Biochemist: Which surface of the target does this minibinder cover? The target is a fluoroacetyl-CoA-specific thioesterase-like domain-containing protein from candidate division NC10.

Its sequence is: MSLYEGMTFGNAWRVTGTEAADRHGNPFVHVLTTPVVVEWMEEVATAGVQPHLSEGQGTVGSVVKMTHLAPTPIGLMVKVVAKLTHIDGRRLTFRIEAFDEVEKIAECRHERVIVDLTRFHEKAEKKVGGASRGDSADRPSEFA

The 79-residue binder starts as: MKIYDKDKGMLIFDTLEEAMEFVNEAFDKFYKMRMEILRLIRDGSASKEEIKKLAEERRKLQDEFQENGAKPEVLEKKQ

Computed backbone of the complex, before any changes:
Amino acid sequence: MSLYEGMTFGNAWRVTGTEAADRHGNPFVHVLTTPVVVEWMEEVATAGVQPHLSEGQGTVGSVVKMTHLAPTPIGLMVKVVAKLTHIDGRRLTFRIEAFDEVEKIAECRHERVIVDLTRFHEKAEKKVGGASRGDSADRPSEFA
Amino acid sequence: MKIYDKDKGMLIFDTLEEAMEFVNEAFDKFYKMRMEILRLIRDGSASKEEIKKLAEERRKLQDEFQENGAKPEVLEKKQ
């Protein structure tokens, strides 16, 4: 692991109809939605640290403490900058900020935990039993 | 200083300040282009075709930025 406190990561996206659409089908919502900002913030932190981890490791999010400060209409770019502020064993703390072309639009204190991906997946799979659950014809818990 | 790293598909900068300046300059340009387009529409100073061309130009610049400059990396060399 080659992570150190102070490392900074970034990415940017254009706000399109996909990023602005209310998932409940409100066609008059033409601004970037809060869930997408959170998704971009997590993506920056995840992608930024991944190359510095050991083989078979990843990170999982544990804390998202986010404030969405301002709206961003379709057609503007948004940049997201994540700073790794603290490392405590496998726990990583980030300060993440988002800006559109005009102003700062969001800020977040984000925590991620370094995990062994195989072990993490095995632990999660125990919740579904791994064996046959009471079969319905559709077995819907297995579909995305 | 900035260097394009083909293996990483990104620009490399000496300092965080340089990386942020590059991004901020690009965003400022996109915003100014948007404001000019809106002014031309408000004033009736340009045809629909001219406005469409300007909007496409702005979008192309945003696409180029996202392809080449959206993920700047910083090499801390100020020691």
């Amino acid at each position: 692991m080659s992570l150190y406190e102070g490392m900074t990561f970034g990415n940017a996206w254009r706000v399109t109809g996909t990023e602005a659409a209310d998932r409940h089908g409100n066609p008059f919502v033409h601004v970037l939605t809060t869930p997408v900002v959170v998704e971009w913030m997590e993506e920056v932190a995840t992608a930024g640290v991944q190359p510095h981890l050991s083989e078979g490791q990843g990170t999982v999010g544990s804390v998202v403490k986010m404030t969405h400060l301002a709206p961003t209409p379709i057609g503007l770019m948004v940049k997201v900058v994540a700073k790794l502020t603290h490392i405590d064993g496998r726990r990583l703390t980030f300060r993440i900020e988002a800006f559109d072309e005009v102003e700062k639009i969001a800020e977040c204190r984000h925590e991620r935990v370094i995990v062994d991906l195989t072990r993490f997946h095995e632990k999660a799979e125990k919740k579904v039993g791994g064996a046959s659950r009471g079969d319905s014809a559709d077995r819907p818990s297995e579909f995305a | 200083m900035k260097i394009y790293d083909k293996d990483k598909g990104m620009l490399i900068f000496d300092t965080l300040e340089e990386a942020m300046e590059f991004v901020n300059e690009a965003f400022d340009k996109f915003y100014k282009m948007r404001m000019e387009i809106l002014r031309l529409i408000r004033d009736g100073s340009a045809s629909k075709e001219e406005i469409k061309k300007l909007a496409e130009e702005r979008r192309k610049l945003q696409d180029e930025f996202q392809e080449n400059g959206a993920k700047p990396e910083v090499l801390e060399k100020k020691q």

Structural biologist: Mostly strands and a neighbouring loop. The binder's first helix lies across target residues Leu76 to Val81 and the loop around Glu101, while its second helix and the following loop reach target Gly75 and Asn11 to Arg14. All structures and outcomes here are computed rather than measured.

Biochemist: What does replacing the binder's Phe65 with Leu do?

Structural biologist: It is predicted to be neutral, so the parent sequence, our best so far, stays. Phe65, on the second helix, only grazes target Ala12 and Met77, and Leu still brushes Met77. Binder Gln66 shifts its hydrogen bond from the backbone of target Ala12 to that of Arg14 and meets Trp13, while binder Ala70 leaves Ala12. These changes may offset one another.

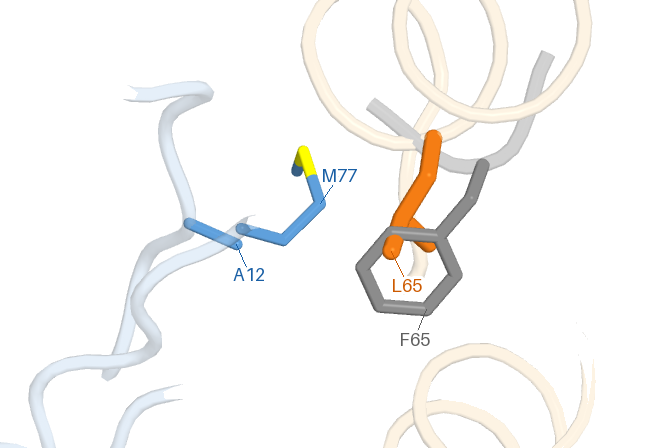
Phe65 to Leu beside target Ala12 and Met77, with the old side chain gray, the new one orange and target residues blue. The close-ups each come from a single predicted structure, whose polar contacts are dashed; the text goes by what most predictions agree on, which may be fewer bonds.

Biochemist: What about Arg34 to Met, Gln62 to Ala and Lys71 to His?

Structural biologist: That mutant scores below the parent sequence and cannot be placed reliably on the target. Binder Arg34 normally rests on target Leu76, and binder Lys71 on target Asn11. Gln62, on the second helix, lies against target Met77 and hydrogen-bonds to Glu101 and the Gly75 backbone. Alanine cannot make those bonds, though any of the replacements could be responsible.

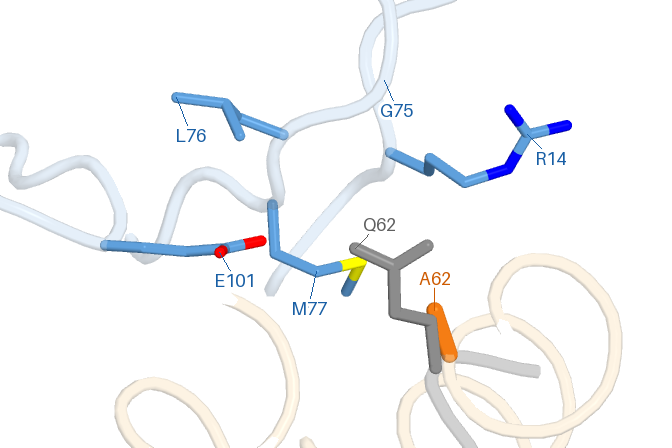
Gln62 to Ala, with target Gly75, Met77 and Glu101.

Biochemist: And Tyr31 to His, Lys71 to Arg and Lys78 to Glu?

Structural biologist: Together they are predicted to be beneficial, and all three enter the parent sequence. On the first helix, Tyr31 has a backbone hydrogen bond with target Glu101 and leans on Val102, whereas His only skims both. In the binder's loops, Arg71 keeps the contact with target Asn11, and neither residue at 78 has a lasting partner. The contacts do not explain the gain.

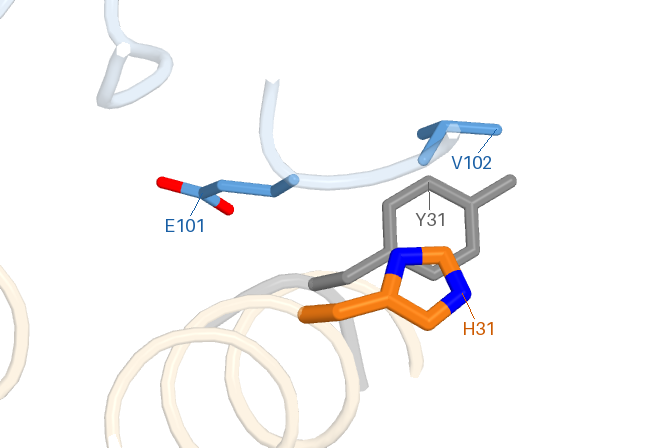
Tyr31 to His near target Glu101 and Val102.

Biochemist: How do His31 to Phe, Gln62 to Met and Gln66 to Arg fare?

Structural biologist: They score far below the parent sequence, with no dependable binding arrangement. His31 has little contact to lose, but Met cannot reproduce the hydrogen bonds of Gln62, and the longer Arg may not preserve the bond from Gln66 to the target's Ala12 backbone. Their effects cannot be separated here.

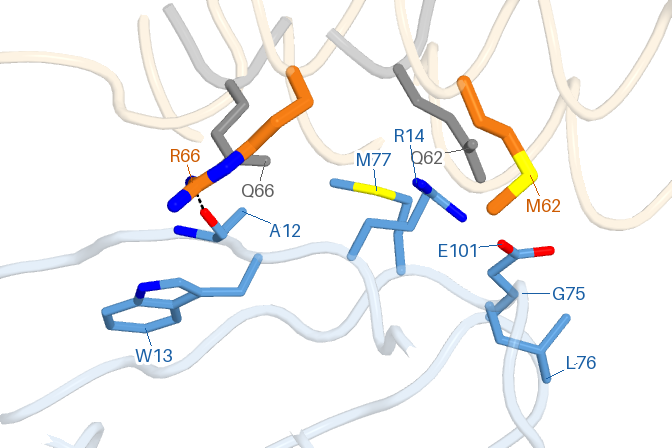
Gln62 to Met and Gln66 to Arg, with target Ala12, Gly75 and Glu101.

Biochemist: What happens with Phe30 to Val, Asp63 to Tyr and Gln79 to Ile?

Structural biologist: The combination is predicted to be strongly deleterious, and its placement is uncertain. In the parent sequence, Phe30 covers target Met77 and Glu101, Asp63 forms a salt bridge with target Arg14, and the terminal Gln79 hydrogen-bonds to target Tyr4. Losing the ring, the charge or the amide could each cost something.

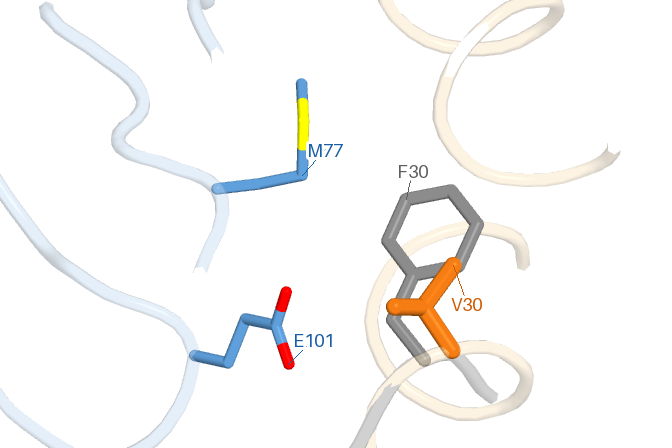
Phe30 to Val, overlaid on the parent sequence's pose, by target Met77 and Glu101.

Biochemist: And Gln62 to Ser alone?

Structural biologist: It scores far below the parent sequence, and no convincing complex emerges. This isolates position 62. Serine can hydrogen-bond, but it is probably too short to link target Gly75 and Glu101 while lying against Met77, so polarity alone seems insufficient.

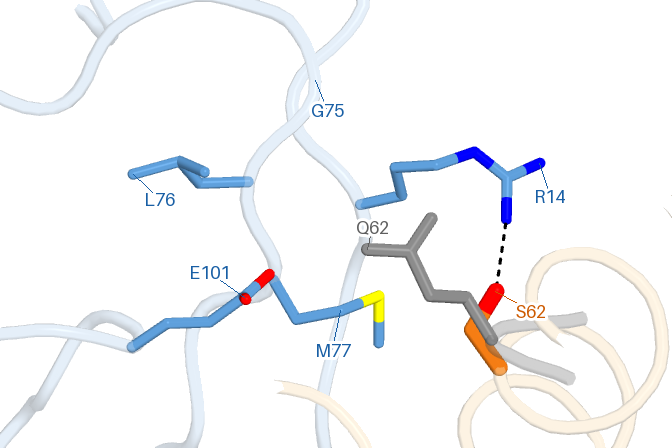
Gln62 to Ser among target Gly75, Met77 and Glu101.

Biochemist: What about Met20 to Gln, Phe27 to Trp and Arg34 to Trp?

Structural biologist: These first-helix replacements are predicted to be highly deleterious, leaving the binder's position unresolved. Met20 ordinarily touches target Val81, and Arg34 target Leu76. Phe27 nestles among target Ala12, Met77 to Lys79, Asp100 and Glu101. A larger ring may crowd that site, although added polarity at 20 or bulk at 34 could also matter.

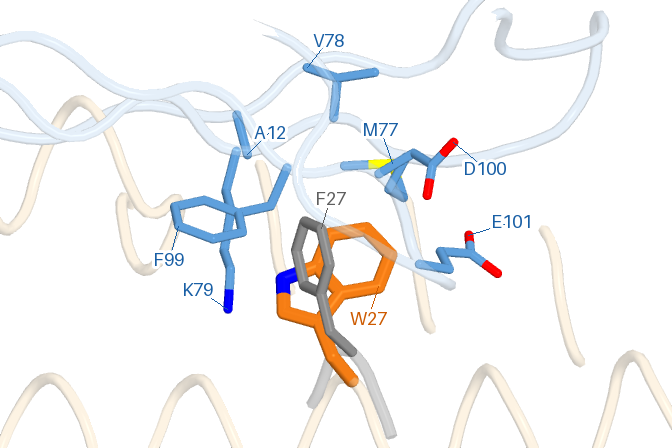
Phe27 to Trp, superimposed on the parent sequence's pose, amid target Met77, Lys79 and Glu101.

Biochemist: Suppose the replacements are Phe30 to Arg, Gln66 to Asp and Ala70 to Asn?

Structural biologist: The mutant scores far below the parent sequence and lacks a trustworthy fit. Arg puts a charge where Phe30 meets the target's nonpolar Met77, and Asp cannot donate a hydrogen bond as Gln66 can. Ala70, in a binder loop, normally sits against target Ala12 and bonds backbone to backbone with Asn11, an approach Asn might disturb.

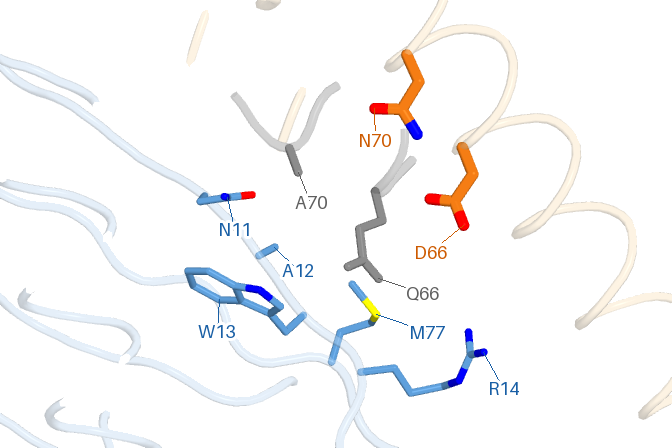
Ala70 to Asn and Gln66 to Asp, laid onto the parent sequence's pose, near target Asn11, Ala12 and Arg14.

Biochemist: How about Phe30 to Ser, Arg58 to Lys and Phe65 to Val?

Structural biologist: A strongly deleterious effect is predicted, with no clear docking position. Both phenylalanines contact target Met77 in the parent sequence, and smaller residues would cover it less. Binder Arg58 pairs with target Glu101 and hydrogen-bonds to the Gly75 backbone. Lys keeps the charge but may not manage both jobs, though its share of the loss is unknown.

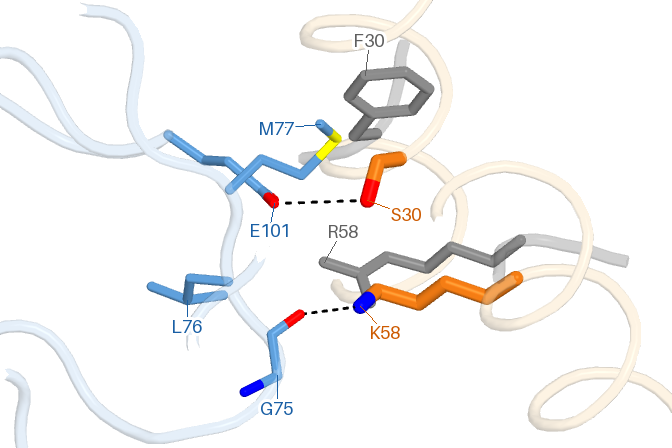
Arg58 to Lys and Phe30 to Ser, with target Gly75, Met77 and Glu101.

Biochemist: What does Ala70 to Gly do?

Structural biologist: It scores far below the parent sequence, and the modelled complex becomes unreliable. Glycine removes the methyl group that meets target Ala12. It also adds flexibility, which may unsettle the loop's backbone bond to target Asn11.

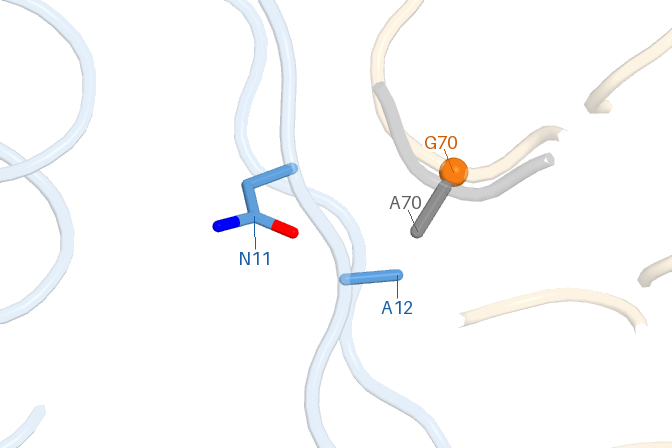
Ala70 to Gly beside target Asn11 and Ala12.

Biochemist: And Gln62 to Tyr?

Structural biologist: That is predicted to be severely deleterious, with no settled pose. Tyrosine has length and a hydroxyl, but its rigid ring probably cannot match the way glutamine's amide bridges target Gly75 and Glu101.

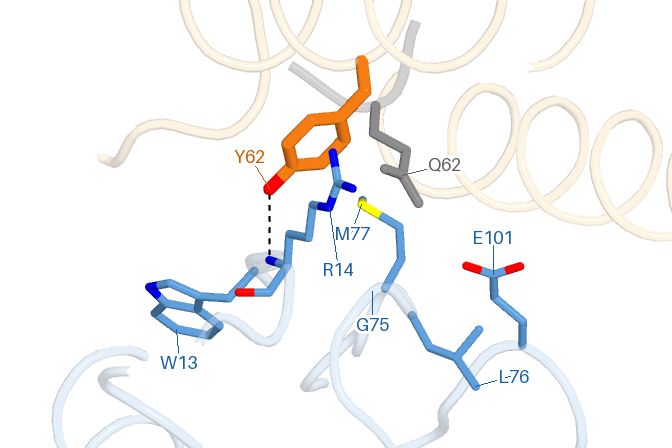
Gln62 to Tyr, with target Trp13, Gly75, Met77 and Glu101.

Biochemist: What about Met10 to Arg?

Structural biologist: This mutant scores above the parent sequence, so Arg10 is carried forward. The position lies on the binder's second strand, and neither Met nor Arg touches the target consistently in this background. The replacement adds a positive charge, but no contact accounts for the improvement.

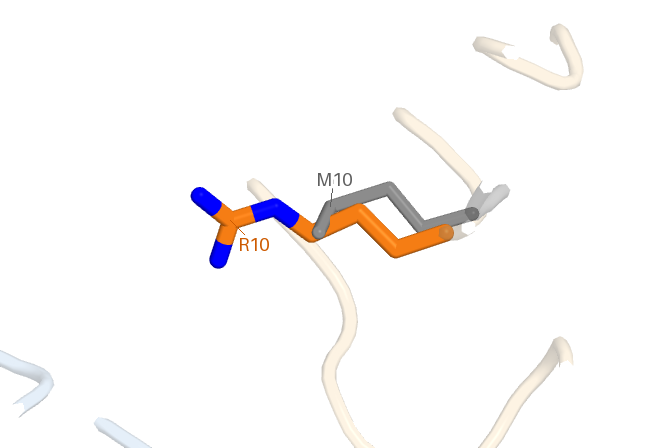
Met10 to Arg, with no target residue near enough to draw.

Biochemist: How does Ala70 to Val compare?

Structural biologist: It scores far below the new parent sequence and cannot be positioned with confidence. Valine is nonpolar like alanine, but its branched side chain may keep the loop from closing up to target Asn11 and Ala12.

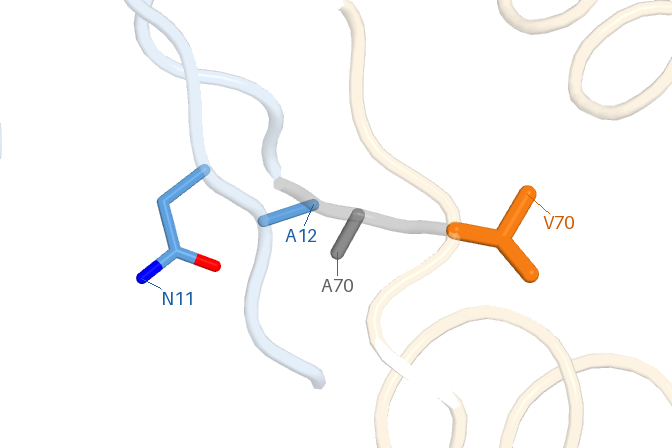
Ala70 to Val, overlaid on the parent sequence's pose, next to target Asn11 and Ala12.

Biochemist: And Ala70 to Asn by itself?

Structural biologist: It too is predicted to be strongly deleterious, with an uncertain binding mode. Taken together, Gly, Val and Asn suggest that the spot against target Ala12 needs a side chain, but only a very small one.

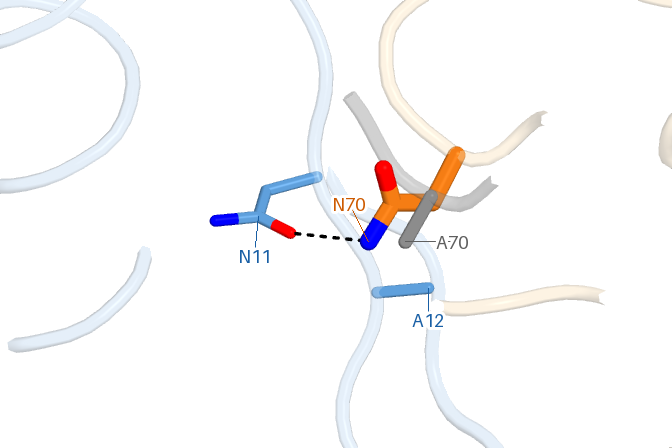
Ala70 to Asn alongside target Asn11 and Ala12.

Biochemist: What comes of Asp5 to Ser, Gln62 to Met and Phe65 to Leu?

Structural biologist: They score far below the parent sequence and yield no credible arrangement. Asp5, on the binder's first strand, has no stable target contact, and Leu65 alone is predicted to be neutral in the starting design. Suspicion therefore falls on Met62, which lacks the amide for target Gly75 and Glu101, though this mutant does not isolate it.

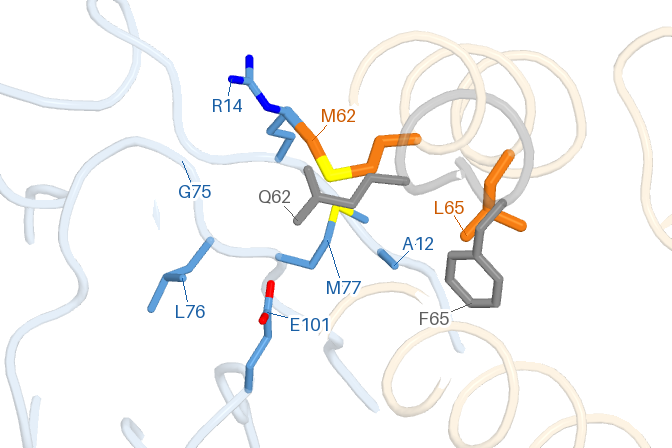
Gln62 to Met and Phe65 to Leu, with target Ala12, Gly75, Met77 and Glu101.

Biochemist: What does Gln62 to Tyr do now that Arg10 is present?

Structural biologist: Again it is predicted to be severely deleterious, and the pose remains doubtful. Arg10 apparently cannot compensate for losing glutamine's fit between target Gly75, Met77 and Glu101.

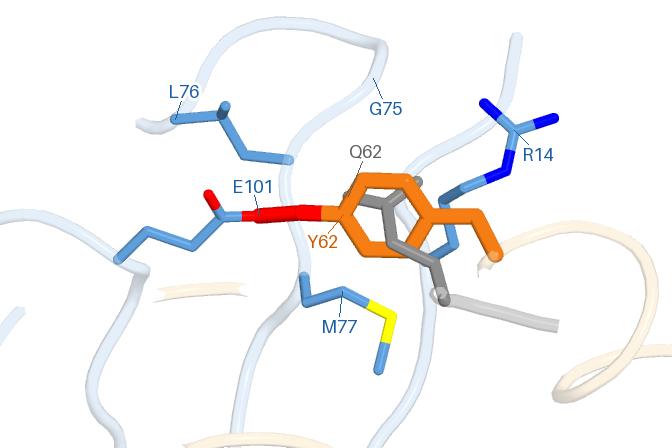
Gln62 to Tyr near target Arg14, Gly75, Met77 and Glu101.

Biochemist: How about Arg58 to His, Asp63 to Leu and Arg71 to Tyr?

Structural biologist: The mutant scores far below the parent sequence, without a well-defined complex. His is shorter than Arg and mostly uncharged, and Leu is nonpolar, so the salt bridges to target Glu101 and Arg14 are probably lost. Tyr71 also brings a ring to the contact with target Asn11. No single replacement can be blamed.

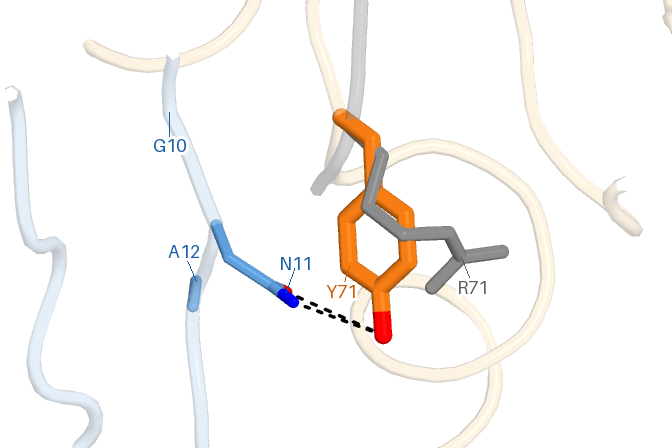
Arg71 to Tyr by target Gly10, Asn11 and Ala12.

Biochemist: And Pro72 to Tyr?

Structural biologist: It is predicted to be strongly beneficial and joins the parent sequence. Pro72, on the binder's third strand, makes no persistent target contact. Tyr lies against target Phe9 and Gly10 and forms a backbone-to-backbone hydrogen bond with Gly10. Proline has no backbone NH, so replacing it may permit strand pairing while the ring adds packing.

Elsewhere, binder Lys8 now meets target Pro51, and binder Arg10 hydrogen-bonds to the backbones of target Ala47 and Gly48. In exchange, binder Leu16 leaves target Thr8, Phe30 leaves target Glu101, and Gln66 loses its bond to target Ala12.

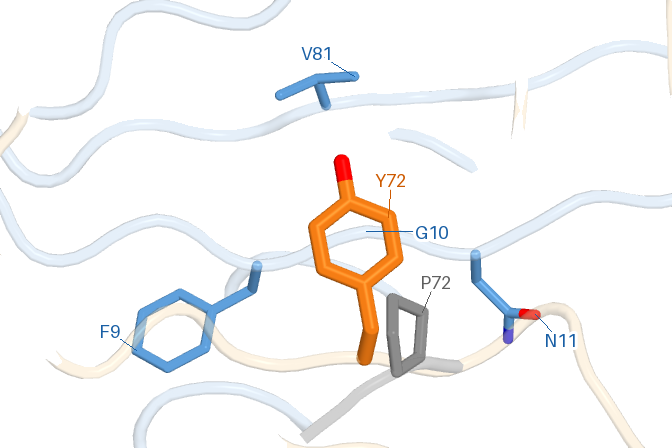
Pro72 to Tyr, with target Phe9, Gly10, Asn11 and Val81.

Biochemist: Which design is best overall?

Structural biologist: The one carrying Met10 to Arg, Tyr31 to His, Lys71 to Arg, Pro72 to Tyr and Lys78 to Glu. It scores far above the start, with a confidently predicted interface.

Its sequence is: MKIYDKDKGRLIFDTLEEAMEFVNEAFDKFHKMRMEILRLIRDGSASKEEIKKLAEERRKLQDEFQENGARYEVLEKEQ

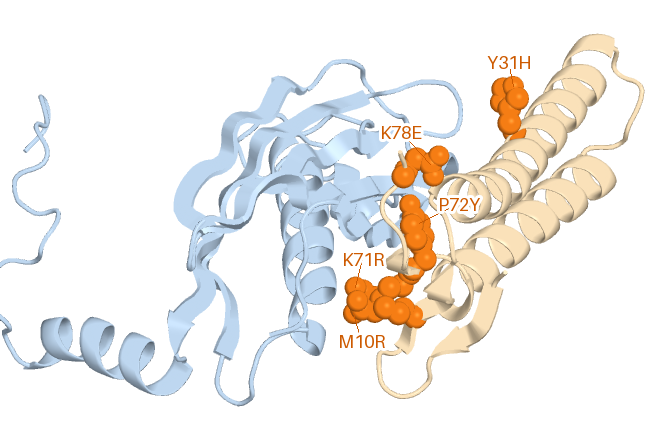
The whole final complex, with the target pale blue, the binder pale orange and side chains that differ from the start as orange spheres.

Biochemist: So what does this target want from a binder?

Structural biologist: Most clearly, the predictions favor glutamine at 62 to bridge target Gly75 and Glu101, alanine at 70 against target Ala12, and tyrosine over proline at 72. Binder Tyr72 and Val74 then pair through their backbones with target Gly10 and Thr8. Arginine is favored at 10, where it can reach the target helix at Ala47 and Gly48.

With less certainty, because they change only in combinations, the predictions favor keeping Phe27 and Phe30 around target Met77, Arg58 opposite target Glu101, and Asp63 opposite target Arg14. They argue against stripping those rings and charges, giving up the amide at 62, or making residue 70 either smaller or larger.